The target is a bacterial YdhG-like domain-containing protein. Its binding site spans strands, loops and helices, and combines aromatic and aliphatic side chains with many basic ones.

Target sequence: MEVSQLYEAKTTGTKRTTTPAKANKPKTHNDYLAAVTEDKRAALQKLRKAIKAAAPKAEECISYQLPAFRLNGKFLVAYGPGANHCGFYPGSVGQAFKKELKGYDTSKGTVRFSADKPLPAVLVRKLVRLRIEEKG

The starting design is a helical minibinder of 93 residues: GLEEKKRELKRLVRELVRELNKDERWKDRLGGPFNHVEDAVKSFVREASKSEEAYRKERRDLRATARWFLSVVAVSLPEMAKILRRMLRVLRN

Structure prediction before any mutation:
């Protein structure tokens, strides 16, 4: 059971309005990406496609308001537009690919890229494959 | 003053780290996204005192990053959301 579900359970007991509730929280990757600027959307769709190709059995989900992937019920990777950049969150596996990630802003668990320089599909596949091996 | 802002921002980052460490699953899922906030505070602390232009840039970038991460955690992690709102207040001016 995820801790986020416990938080959500604590807040669900409040019904204070007779007006229709806002149902705009994204529940799918498509819904999430519809609200993103067009340039970021194109780059993130390319990333999403490469992740799906590398992990065809992974399920799309929304985790902590970010588009994410689960494999065998376990969190795998996430992505998002960030404030100023696009972000890919493959865990610490990015350290193994320093040479290939030359030209991208990286931190532990994070790869940043601009909308006009999306991550190459080959590199995304390598990162996702290593993440799958790491998670077992 | 600016030095007080730097001290308070560093304190707030430590509070966020403490919150993040309460659950291994939070660290795994949010550690990457959180790095944007931590790096932006480090950049502010390092660069904001170099010129008025540097202050304005670092303030703008950090505020944008904090607002973004607030949108990530506001529904699910109210204590982290409170800390981020305090960070935004430190950076109001």
């Amino acid at each position: 059971m995820e801790v986020s579900q416990l938080y959500e359970a604590k807040t669900t007991g409040t019904k204070r309005t007779t007006t229709p509730a806002k149902a705009n929280k994204p529940k799918t990757h498509n819904d999430y990406l519809a609200a993103v600027t067009e340039d970021k959307r194109a780059a993130l769709q390319k990333l999403r496609k490469a992740i799906k190709a590398a992990a065809p059995k992974a399920e799309e989900c929304i985790s902590y308001q970010l588009p994410a992937f689960r494999l065998n019920g376990k969190f795998l990777v996430a992505y998002g537009p960030g404030a100023n950049h696009c972000g890919f969150y493959p865990g610490s596996v990015g350290q193994a690919f320093k040479k290939e990630l030359k030209g991208y802003d990286t931190s532990k668990g994070t790869v940043r890229f601009s909308a006009d320089k999306p991550l190459p599909a080959v590199l995304v596949r390598k990162l996702v494959r290593l993440r799958i091996e790491e998670k077992g | 003053g600016l030095e007080e802002k730097k001290r308070e921002l560093k304190r707030l980052v430590r509070e966020l780290v403490r919150e993040l460490n309460k659950d291994e699953r939070w660290k795994d899922r949010l550690g990457g996204p959180f790095n944007h906030v931590e790096d932006a505070v480090k950049s502010f602390v390092r660069e904001a005192s170099k010129s008025e232009e540097a202050y304005r840039k670092e303030r703008r970038d950090l505020r944008a990053t904090a607002r973004w991460f607030l949108s990530v955690v506001a529904v699910s992690l109210p204590e982290m959301a409170k800390i981020l709102r305090r960070m935004l207040r430190v950076l109001r001016n």

All structures and binding outcomes described here are computed predictions, and none has been measured. In the starting model, the binder's second and third helices meet a hydrophobic surface formed by target Tyr64, Leu66, Phe75 and Tyr89. Polar contacts extend to the target loop from Ser107 to Thr110 and to target Arg112, Arg131 and Lys135. Each trial mutates the best design so far, called the parent, and is judged against it.

The first trial combines W26A, P33L and H36E, and is predicted to bind far worse. In the parent, binder Trp26 hydrogen-bonds to target Tyr64, binder Pro33 rests on target Leu66 and Tyr89, and binder His36 hydrogen-bonds to target Tyr89 and Arg112. The variant cannot be placed reliably on the target, and the loss cannot be assigned to any one mutation.

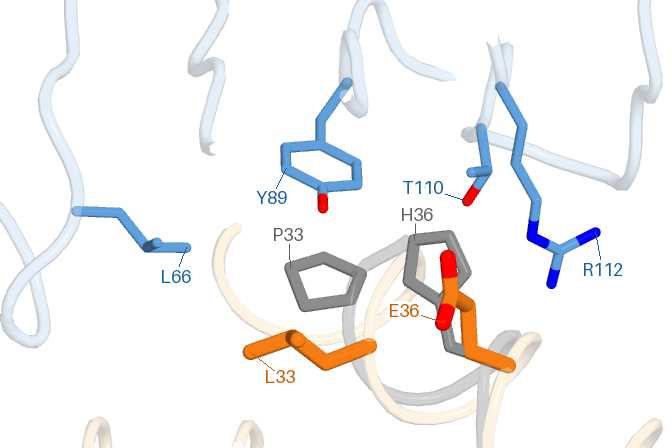
H36E and P33L are overlaid on the parent's pose, with old side chains gray, new ones orange, and target Leu66, Tyr89, Thr110 and Arg112 blue. Here and below, any dashes link polar atoms that lie close in one sampled model; some don't hold up in repeat predictions, and the text doesn't count them.

P78W underperforms the parent in silico by a wide margin. Pro78, in the binder's fourth helix, has no consistent contact with the target, so the contacts do not explain the result. Proline restricts the backbone and may help shape the turn into this helix.

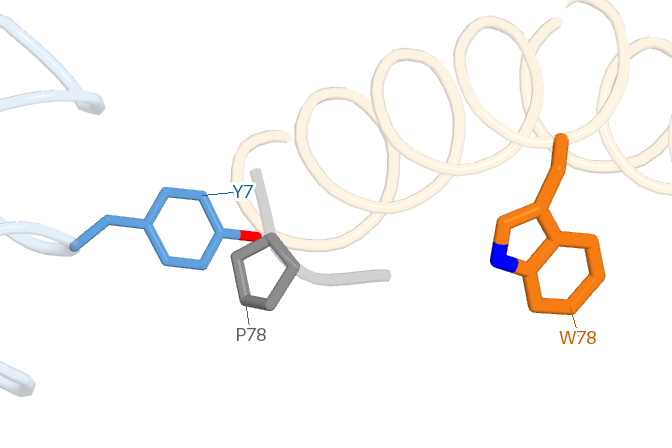
P78W is overlaid on the parent's pose, with target Tyr7.

With D23E, N35I and P78R, predicted binding is much worse. Of these binder positions, only Asn35 steadily engages the target, lying against Ser107 and hydrogen-bonding to the backbone of Lys108. An isoleucine side chain cannot make that bond, although the removal of binder Pro78 is also a plausible cause.

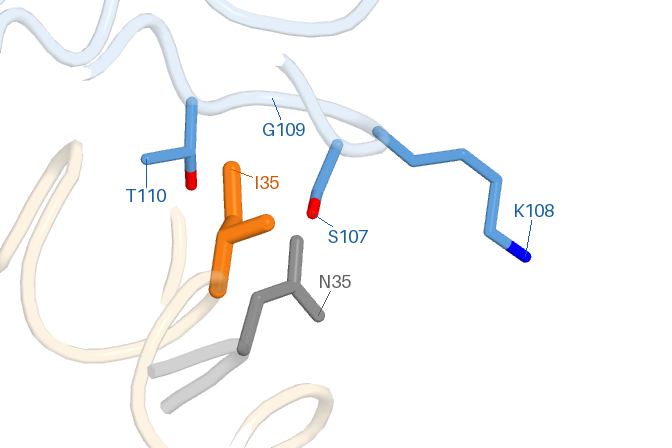
N35I is overlaid on the parent's pose, with target Ser107 to Thr110.

W26A alone is predicted to bind far worse. Alanine lacks the indole through which binder Trp26 hydrogen-bonds to target Tyr64, and no dependable binding mode emerges. This parent appears to rely on the tryptophan.

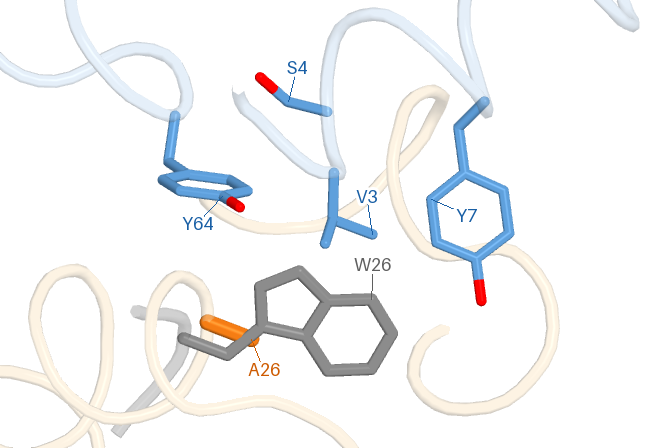
W26A is overlaid on the parent's pose, with target Tyr7 and Tyr64.

The next mutation, G32N, underperforms severely in silico. Gly32, in the binder's second helix, makes a backbone hydrogen bond to target Thr110. Having no side chain probably lets it approach the target loop closely, where asparagine would be crowded.

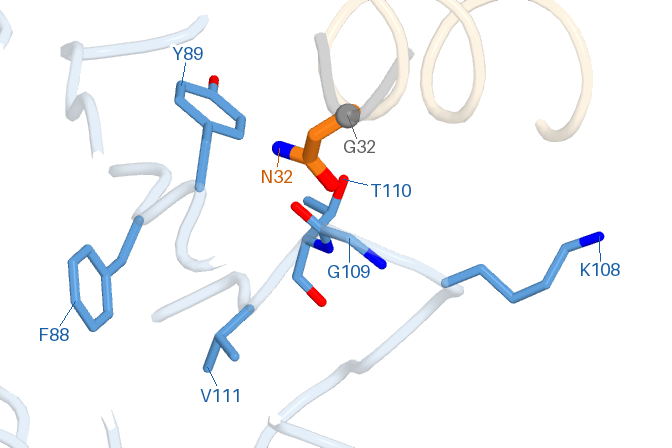
G32N is overlaid on the parent's pose, with target Tyr89, Gly109 and Thr110.

V72F is predicted to bind worse than the parent. Val72, in the binder's third helix, nestles against target Tyr64 and Leu66. Phenylalanine is also hydrophobic, but its rigid ring may be too large here. The variant's placement is too uncertain to confirm this.

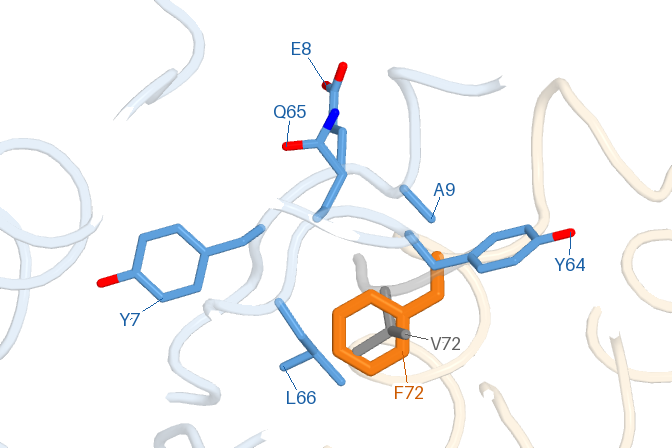
V72F is shown with target Tyr64, Gln65 and Leu66.

For W26I, the prediction is much worse binding. Isoleucine restores some of the bulk that alanine lacks, yet cannot reproduce the hydrogen bond to target Tyr64. A branched hydrophobic side chain thus seems no substitute for binder Trp26 in this parent.

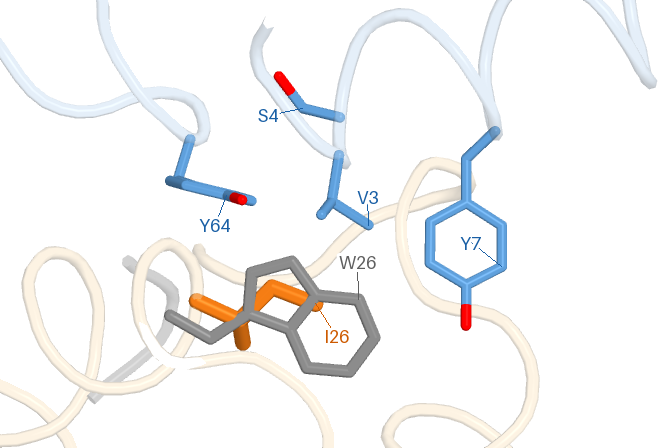
W26I is overlaid on the parent's pose, with target Tyr7 and Tyr64.

Together, G32Q, H36N and A64V greatly underperform in silico. Binder Ala64 only grazes target Ala83, whereas the other positions are closely engaged. Glutamine may crowd the target loop at Thr110, and asparagine may fail to match the histidine ring's contacts with target Tyr89 and Arg112. The trial does not separate these effects.

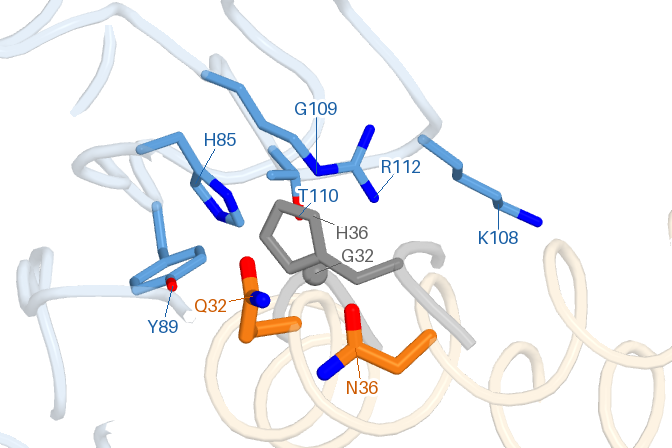
H36N and G32Q are shown with target Tyr89, Thr110 and Arg112.

A variant carrying L30K, D61P and L77F is predicted to bind far worse. Binder Leu30 and Leu77 both lie against target Tyr64, while binder Asp61 brushes target Asn84. A charge beside the aromatic ring, a proline within the third helix or a bulkier loop residue could each be responsible.

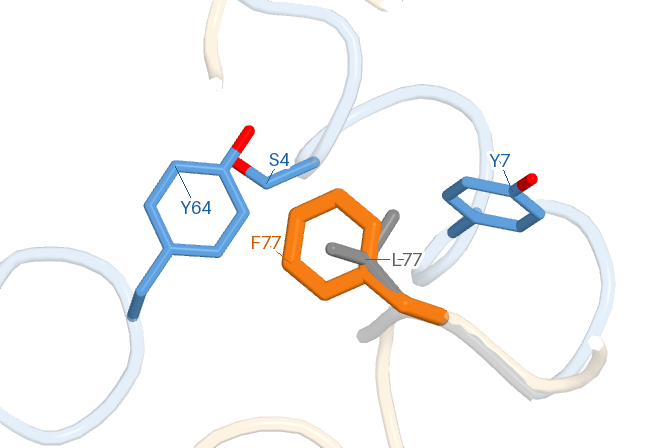
L77F is overlaid on the parent's pose, with target Ser4, Tyr7 and Tyr64.

D28F underperforms in silico. Binder Asp28 forms salt bridges with target Arg131 and Lys135, which an uncharged ring cannot retain. Although the variant's binding mode is unresolved, the result suggests that this basic patch prefers an acidic partner.

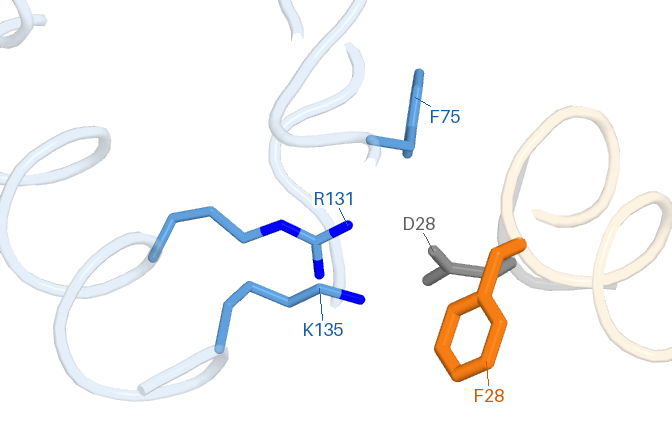
D28F is overlaid on the parent's pose, with target Phe75, Arg131 and Lys135.

Combining G32M, S76I and P78I gives much worse predicted binding. The variant enlarges binder Ser76, which sits against target Tyr64, and replaces binder Gly32 and Pro78, each already sensitive to a single mutation. It therefore says little about position 76 itself.

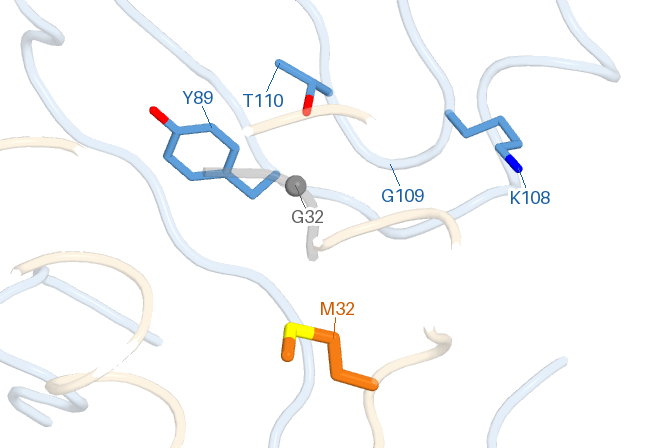
G32M is overlaid on the parent's pose, with target Tyr89 and Lys108 to Thr110.

V72L outperforms the parent in silico and is carried forward. Where valine touched target Tyr64 and Leu66, leucine touches target Gln65 and Leu66, and elsewhere binder Asp28 gains contact with target Phe75. Leucine is longer than valine and more adaptable than phenylalanine, which may let it fit this surface without crowding.

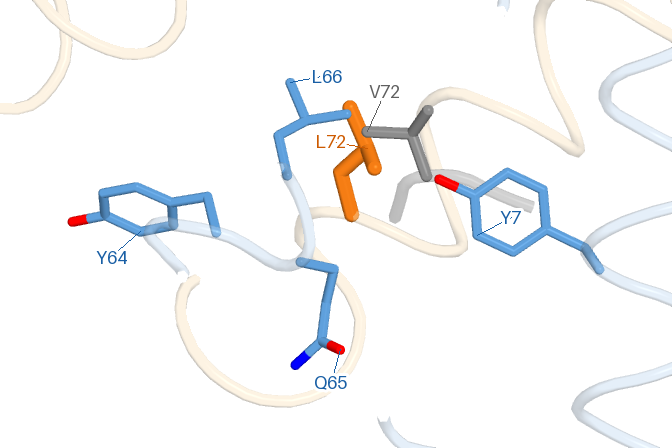
V72L is shown with target Tyr7, Tyr64, Gln65 and Leu66.

On this new parent, L77F alone is predicted to bind far worse. Leu77 reaches target Tyr64 from a binder loop, and the phenylalanine variant finds no reliable position on the target. Since both side chains are hydrophobic, size or shape is the likely constraint.

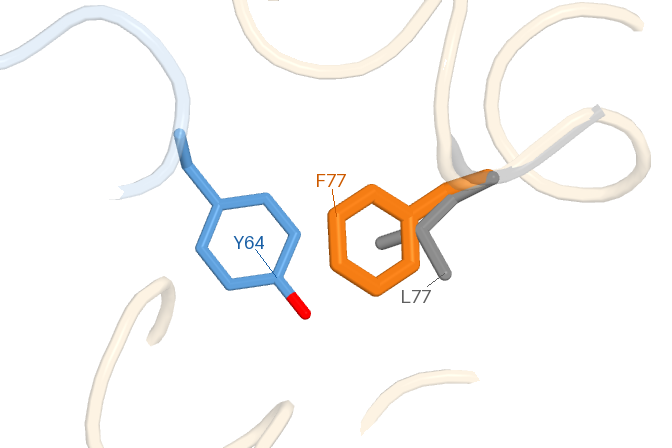
L77F is overlaid on the parent's pose, with target Tyr64.

P33V, W68A and S76L jointly underperform in silico, and the loss is large. In the parent, binder Pro33 lies on target Leu66 and Tyr89, and binder Ser76 on target Tyr64, while binder Trp68 only skims target Pro81 and Tyr89. The mutations probably disturb the fit across this surface, but their individual shares are unknown.

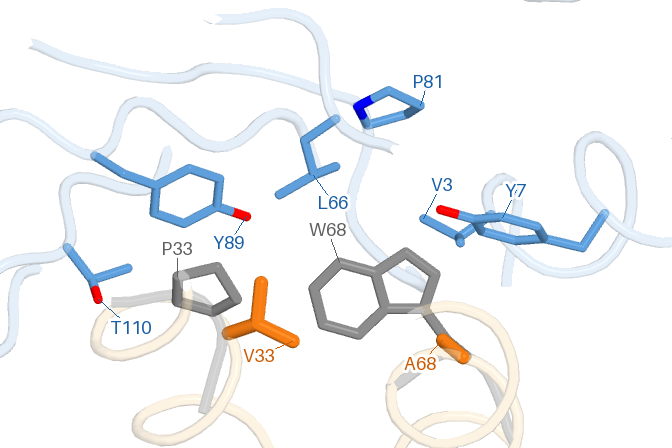
W68A and P33V are overlaid on the parent's pose, with target Leu66, Pro81 and Tyr89.

R29E is predicted to bind far better, and joins V72L in the parent. Binder Glu29 keeps the arginine's contacts with target Tyr64 and Phe75 and adds a hydrogen bond to target Ser63, while binder Asp28 loses its contact with target Phe75. Beyond the new bond, the charge reversal probably suits a basic neighbourhood that includes target Arg70.

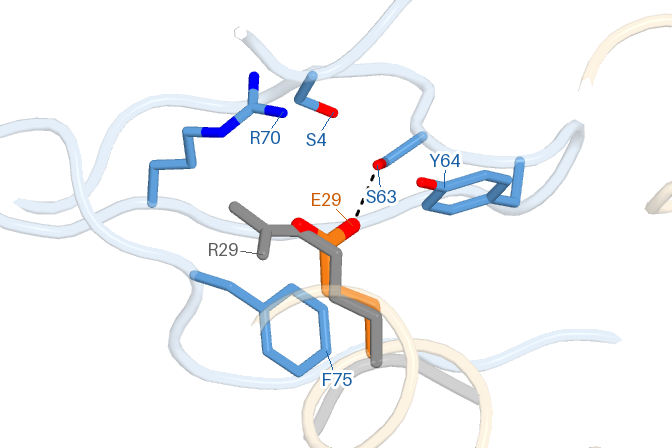
R29E is shown with target Ser63, Tyr64, Arg70 and Phe75.

The combination of W26A, D28E and L72V outperforms the parent in silico and is kept. Binder Glu28 retains the salt bridges to target Arg131 and Lys135 and also reaches target Phe75. Binder Val72 again meets target Tyr64 and Leu66. Binder Ala26 hardly contacts target Tyr64, but neighbouring Arg25 now lies against that ring and hydrogen-bonds to target Ser63, despite approaching the like charge of target Arg70. Binder Trp68 loses a hydrogen bond to the backbone of target Pro81. The support of binder Arg25 and Glu29 may explain why alanine, so costly earlier, is now tolerated, but no single mutation can be credited with the gain.

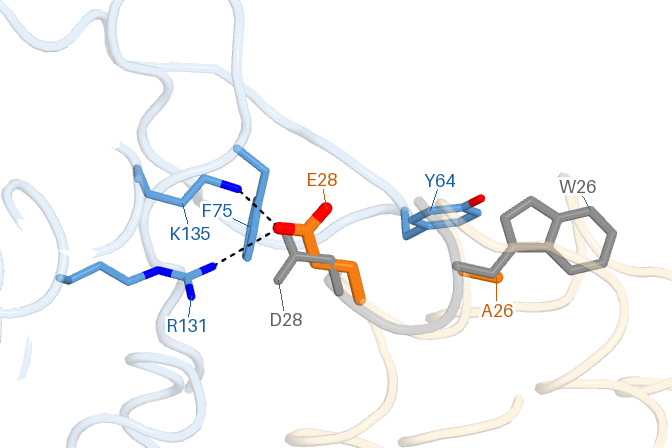
D28E and W26A are shown with target Tyr64, Phe75, Arg131 and Lys135.

This variant is the best of the series: GLEEKKRELKRLVRELVRELNKDERAKEELGGPFNHVEDAVKSFVREASKSEEAYRKERRDLRATARWFLSVVAVSLPEMAKILRRMLRVLRN

It differs from the start by W26A, D28E and R29E, position 72 having returned to valine. It is predicted to bind far better than the starting design, and its interface is modelled with confidence.

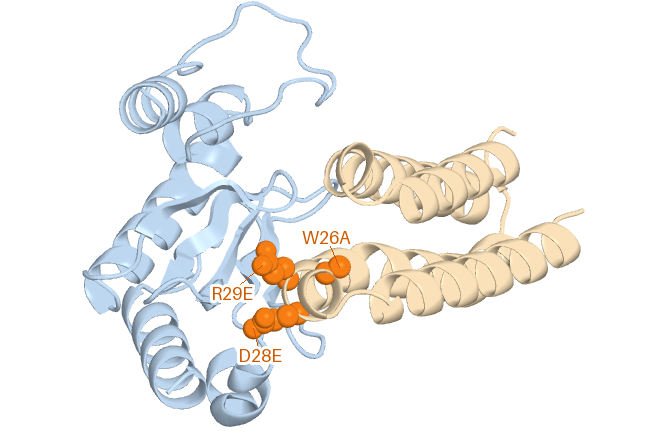
The final complex is shown with the target pale blue, the binder pale orange, and the side chains changed by W26A, D28E and R29E as orange spheres.

The predictions favor a binder that offers acidic side chains to the target's basic residues. In the best design, binder Glu28 pairs with target Arg131 and Lys135, binder Glu29 with target Arg70, and binder Asp39, never varied, with target Arg112. Along the same helix, they favor glycine at position 32, beside target Thr110. Binder Pro33 supplies compact packing and binder Asn35 and His36 supply hydrogen bonds, although these were mutated only in combinations.

Around target Tyr64 and Leu66, the favored side chains are mostly aliphatic and moderate in size: binder Leu30, Leu77 and valine or leucine at 72, accompanied by the small Ser76 and the larger Trp68. The changes to avoid in the binder are phenylalanine at 28, 72 or 77, arginine at 29, added bulk at 32 and, with less certainty, replacement of Pro78. Binder position 26 depends on context, and alanine is favored there only in a design that also has glutamates at 28 and 29 and brings Arg25 onto target Tyr64.